A binder for this site has to cover exposed hydrophobic side chains on a surface made mostly of loops, while accommodating the arginines and polar backbone around them. The target is an EGF-like domain-containing protein from the hookworm Ancylostoma ceylanicum, and the binder is a helical minibinder of 63 residues. All the structures here, and every gain, loss or tie, are computed rather than measured.

Target sequence: MYIVGLKDKCKKEKRIECKNGGFPHPRRCETECICPGGYGGKRCDEPANNGERLNATANPQVLQAKVDKFDRKGSLGQYANRTYWIESPAHTVIEIEVAVESFFMDTNGCAKAAVEIKTNKNQTLTGYRFCSHGDRGIKLTSHSNLVPIIVYNRDPSIEFEVKITYHYVSENAQGQE

Starting binder: MSKSFMKRVAKYVDNNIQPVTKSEAVFQGLKQLYKEGDPDDDDLIELYDVSEDEYDEWVKENQ

Computed backbone of the complex, before any changes:
Amino acid sequence: MYIVGLKDKCKKEKRIECKNGGFPHPRRCETECICPGGYGGKRCDEPANNGERLNATANPQVLQAKVDKFDRKGSLGQYANRTYWIESPAHTVIEIEVAVESFFMDTNGCAKAAVEIKTNKNQTLTGYRFCSHGDRGIKLTSHSNLVPIIVYNRDPSIEFEVKITYHYVSENAQGQE
Amino acid sequence: MSKSFMKRVAKYVDNNIQPVTKSEAVFQGLKQLYKEGDPDDDDLIELYDVSEDEYDEWVKENQ
């Protein structure tokens, strides 16, 4: 007979090391992490949702990302999402320009559809979210050589589309000056 | 009841932007729970046992 609440050592049995601030699962602590947004894999060291890895260069490159009603797996109202990791060499940072291309108006903190761009040093924080057609020409600079990008949509009446232009620049402290 | 449980999770994330997956909602709840103190096993289990249906209902209510 199994009784919920019996003393179990799962919380104390943190067997797996979770990256990027992830938490081991309290019951499956040897094999599963709960990850911050945009992160996945057993140790939170891979893109979420089998997301795509993109390598920045010093020249501008373009990501054209779209999530529409046909990307949802379940019932209407559920979020569909796509994840991208923009990566660059060590000692560089990534400059990003955002242009929301969909005609969409969401006044409730981008609750329905948006692009989330995680440029903060602390990757456990929610990134900057842009969901308005007026969000064009927005420029961001990362604090590392990795930027997770999450594009999401739960609104069956729209196709959410965003253009991300990106490239890297040196963050080397120029110690040889 | 599942509604009461989802209100507990939403309490932990009400200062944050809407999570877009169940896993993200649980993550934000855990982060806040540890920030507030030293959670016991019962607190952790209740957060981890959130179902996809419970998350979806919360999303609908949190327009």

Each trial edits the parent sequence, meaning the best binder so far.

Problem: In trial 1, what does F27I+D38E do?

Solution: The pair is predicted to weaken binding greatly, and no reliable pose emerges. In the parent, binder F27 on helix 2 nestles among target F23, I34, C35, P36 and T124, while loop residue D38 makes no lasting contact. Isoleucine probably cannot fill the ring's space, though the edits are not tested separately.

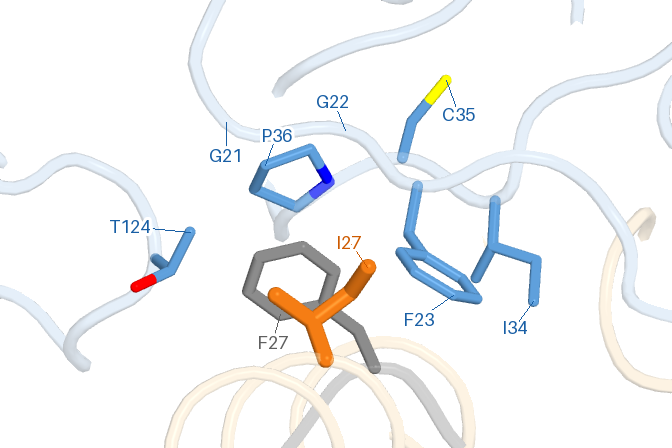
F27I near target F23, I34, C35, P36 and T124, with the old side chain gray, the new one orange and target residues blue. The close-ups each come from a single predicted structure, whose polar contacts are dashed; the description keeps to bonds found in a majority of the models.

Problem: How does L44E+V59Q, both on helix 3, fare in trial 2?

Solution: The calculation strongly disfavors it and cannot place the binder with confidence. Binder V59 rests against target R154 in the parent, and L44 has no consistent partner. Making both polar may cost packing at the interface or within the binder.

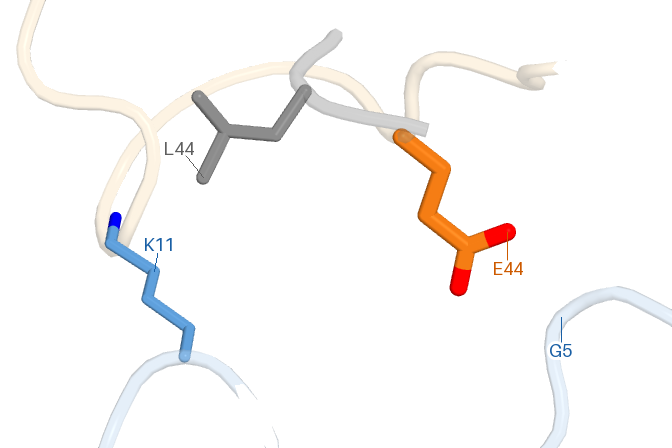
L44E overlaid on the parent's pose, near target G5 and K11.

Problem: Trial 3 makes V26I+L30F on helix 2. What follows?

Solution: This variant is predicted to bind more tightly and becomes the parent sequence. Binder V26 only grazes target I34, whereas isoleucine settles against it. At binder position 30, leucine touches target F23, and phenylalanine reaches P26 and I34. The larger side chains together seem to cover this hydrophobic patch more fully.

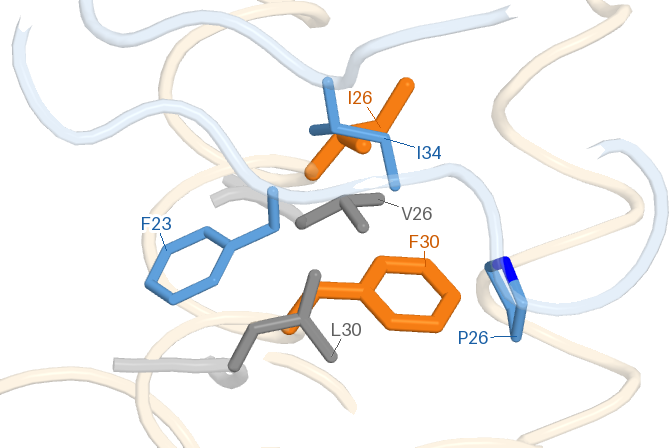
V26I+L30F with target F23, P26 and I34.

Problem: What happens with Y48R+E57Y in trial 4?

Solution: These helix 3 edits are expected to reduce affinity sharply, leaving the pose uncertain. Binder Y48 lies against target H25 and I34 in the parent, while E57 has no steady partner. A flexible, charged arginine is plausibly a poor substitute for that ring.

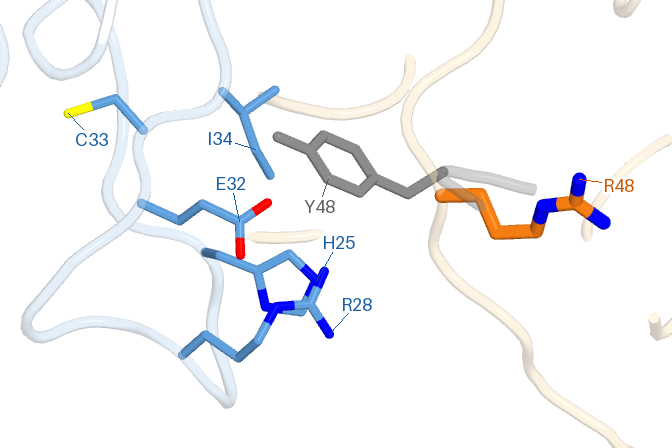
Y48R overlaid on the parent's pose, near target H25, R28, E32 and I34.

Problem: Where does K22E+D40T lead in trial 5?

Solution: Binding is predicted to diminish greatly, with no dependable pose. Neither binder K22 on helix 2 nor D40 in the following loop holds the target steadily, so the contacts do not explain this.

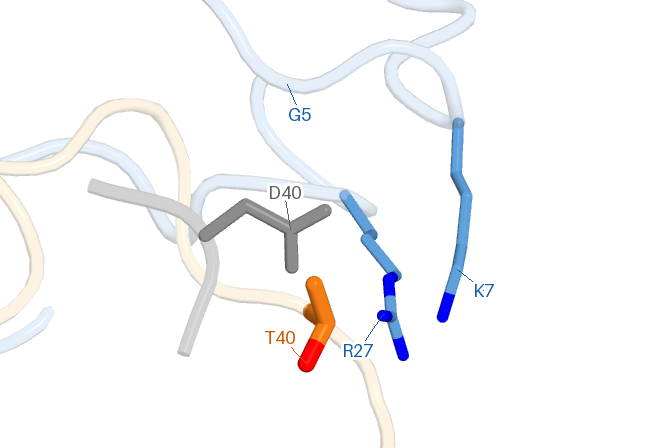
D40T overlaid on the parent's pose, near target G5, K7 and R27.

Problem: Trial 6 brings I45E+E57K to helix 3. What is the effect?

Solution: The pair is predicted to boost binding and is carried forward. Binder E45 keeps isoleucine's packing against target P26 and R27 and adds a salt bridge to R27, while position 57 stays out of contact. Elsewhere, binder D41 pairs with target R15, and binder Q18 and V20 meet target Y79 and N81, respectively, although binder Q28 and K31 each lose a hydrogen bond to target T124. An acid appears to suit this basic edge.

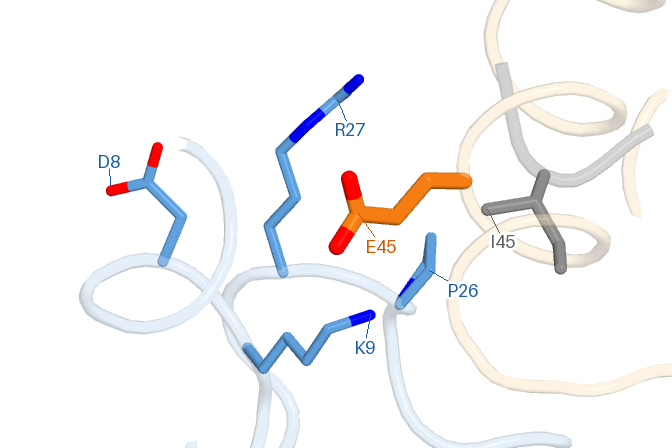
I45E near target D8, K9, P26 and R27, with the old binder overlaid on the new pose.

Problem: What does the calculation make of Q18R+Y34D in trial 7?

Solution: It heavily disfavors the variant and finds no trustworthy pose. In the parent, binder loop residue Q18 touches target Y79 and makes a backbone hydrogen bond with R129, while binder Y34 on helix 2 covers target F23. Arginine might be repelled by target R129, and aspartate is ill suited to covering a ring.

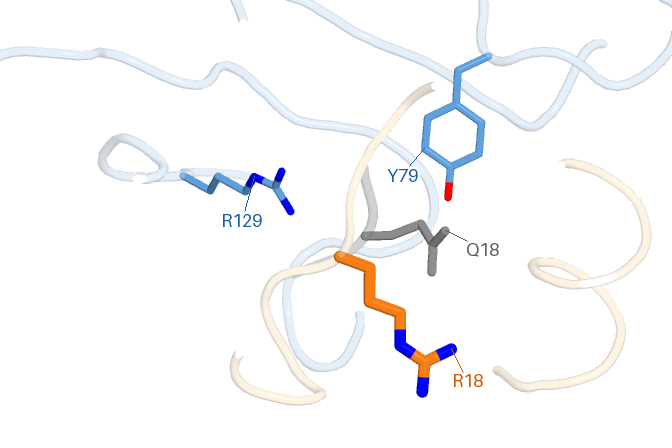
Q18R with target Y79 and R129.

Problem: How does D40T+E45L compare in trial 8?

Solution: It is predicted to bind more weakly. Binder L45 still leans on target P26 and R27 but cannot form the salt bridge, and position 40 remains out of contact. Binder K31 regains its hydrogen bond to target T124, apparently too little to compensate. This agrees with trial 6 in suggesting that charge matters at binder position 45.

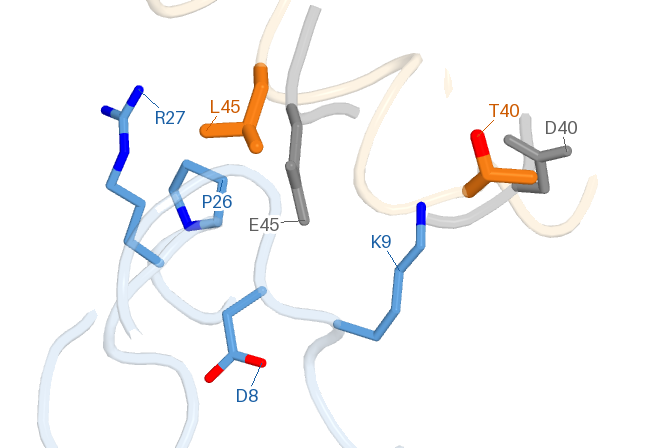
D40T+E45L with target D8, K9, P26 and R27.

Problem: Trial 9 introduces E45D+V59T. What results?

Solution: Affinity is expected to fall steeply, and the binder's placement becomes uncertain. Aspartate keeps the charge of binder E45 but may be too short to reach target R27. Threonine puts a hydroxyl where binder V59 now meets target G77 and Q78. Either edit could be responsible.

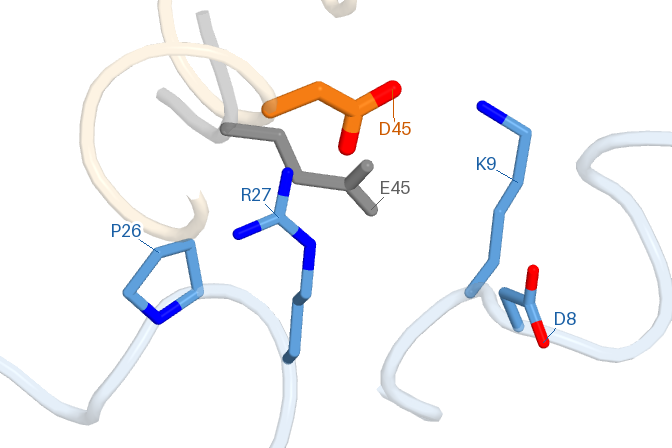
E45D overlaid on the parent's pose, near target D8, K9, P26 and R27.

Problem: What comes of N16Q+S23W in trial 10?

Solution: A large weakening of binding is predicted, without a credible pose. In the parent, binder N16 on helix 1 just brushes target G109, and binder S23 on helix 2 skims target I34 and C35. Tryptophan may be too bulky there.

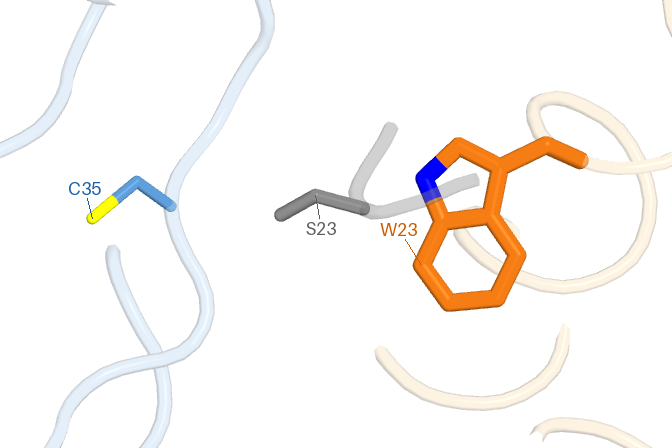
S23W overlaid on the parent's pose, near target C35.

Problem: In trial 11, how does S23D+S51M perform?

Solution: The pair is expected to enhance affinity and joins the parent sequence. Binder D23 skims target I34 and C35 as serine does, and position 51 on helix 3 has no steady contact before or after, so direct contacts do not explain the gain. Elsewhere, binder Q28 and K31 hydrogen-bond to target T124, and binder I17 gains a backbone hydrogen bond with target R129. Meanwhile, I17 leaves target T126 and binder Q18 leaves target Y79.

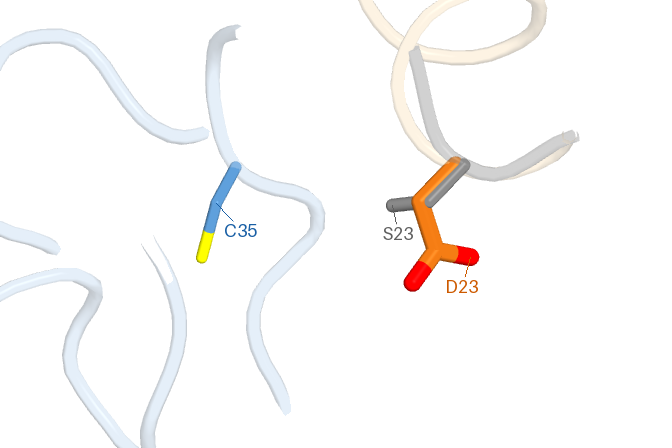
S23D with target C35.

Problem: What effect does I17V+D40T have in trial 12?

Solution: Predicted binding is essentially unchanged, and the parent stays. Binder position 17 on helix 1 keeps its backbone hydrogen bond with target R129, which needs no particular side chain, and position 40 stays clear of the target. Tolerance of D40T here casts suspicion on its partners in trials 5 and 8.

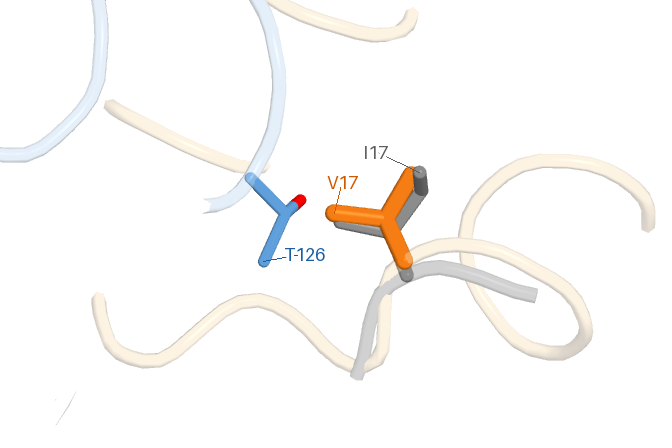
I17V with target T126.

Problem: How does trial 13 turn out with I17E+T21S?

Solution: The calculation rates it about level with the parent, which is retained. Binder E17 keeps the backbone bond and adds a hydrogen bond to target T126, while binder loop position 21 loses its faint touch on target N81. Binder E24 gains a salt bridge to target R129, but binder V20, F27 and K31 give up contacts with target N81, G21 and T124, respectively. These changes seem to cancel.

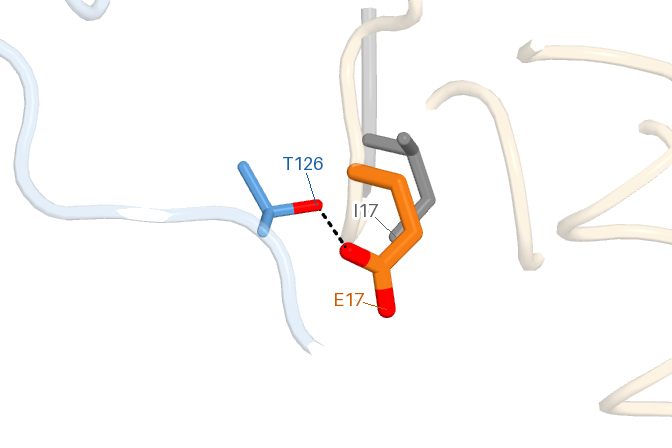
I17E with target T126.

Problem: Trial 14 makes P19M+L44D. What happens?

Solution: The variant is predicted to bind far more weakly, in a shifted pose. Binder P19 and L44 lightly touch target Y79 and P26, respectively, and neither replacement holds a contact. Binder I17 loses target R129 and binder I26 loses target I34, which new contacts with target A111, T126 and Y152 apparently cannot offset. Proline may brace its loop, and an acid at binder position 44 also features in the loss in trial 2.

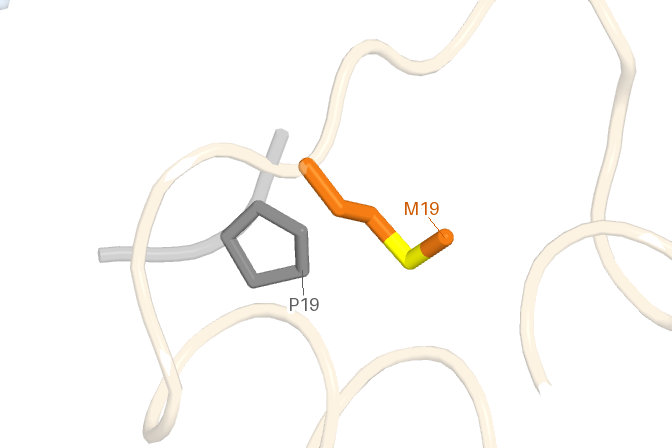
P19M, with no target residue close enough to be drawn.

Problem: What does D23R+Q28W do on helix 2 in trial 15?

Solution: It is predicted to diminish binding severely. Binder R23 trades a light touch on target I34 and C35 for a salt bridge with target E32, and binder W28 rests on target T126. However, the hydrogen bonds from binder Q28 and K31 to the target T124 backbone vanish, as does binder Y48's contact with target I34. The bulkier residues may disturb how the helices sit.

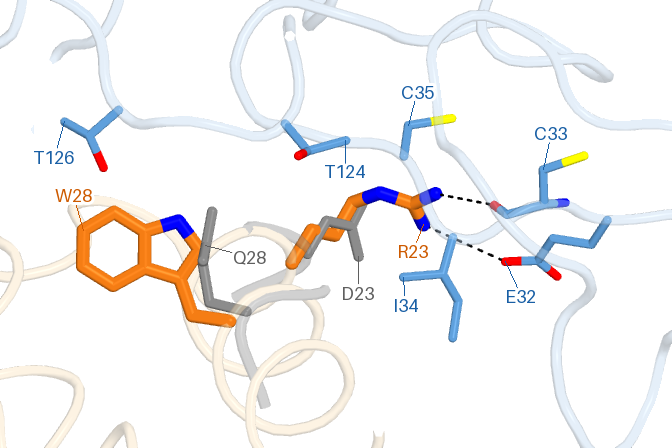
D23R+Q28W with target E32, I34, C35, T124 and T126.

Problem: How does K31V+V59N fare in trial 16?

Solution: The calculation disfavors it. Binder V31 on helix 2 still touches target F23, but lysine's packing and hydrogen bonds with target T124 disappear. Binder N59 keeps target G77 and loses Q78. A new salt bridge between binder E24 and target R129 seems insufficient to make up for this.

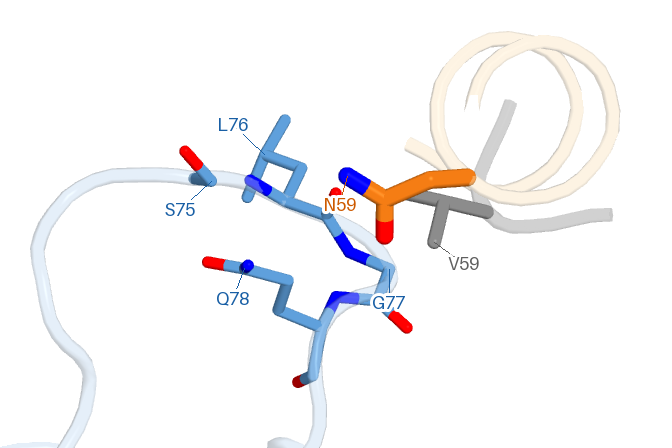
V59N with target S75, L76, G77 and Q78.

The best design overall is the one from trial 11, carrying S23D+V26I+L30F+I45E+S51M+E57K. It is predicted to bind far more tightly than the starting binder, with a confidently modelled interface.

Final binder: MSKSFMKRVAKYVDNNIQPVTKDEAIFQGFKQLYKEGDPDDDDLEELYDVMEDEYDKWVKENQ

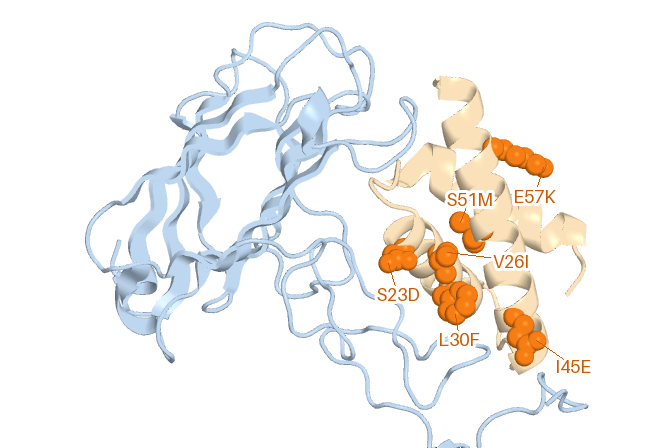
The final complex, with the target pale blue, the binder pale orange and side chains that differ from the start as orange spheres.

The predictions favor a hydrophobic, largely aromatic center, with binder I26, F27, F30, Y34 and Y48 covering target F23, H25, P26 and I34. Beside it, they favor long polar side chains at binder Q28 and K31 for hydrogen bonding to target T124. Acids suit the basic edge, where binder D41 meets target R15 and binder E45 and D49 meet target R27. Binder V20, W58 and V59 add packing around target G77, Q78, Y79, Y152 and R154, while binder positions 17 and 18 hold target R129 through backbone bonds, and 17 tolerates varied side chains.

Because the edits come in pairs, the cautions are tentative. The predictions favor keeping the aromatic rings and binder P19, and avoiding bulk at binder position 23, acids at 44, a shorter or uncharged residue at 45, and polar replacements at 59.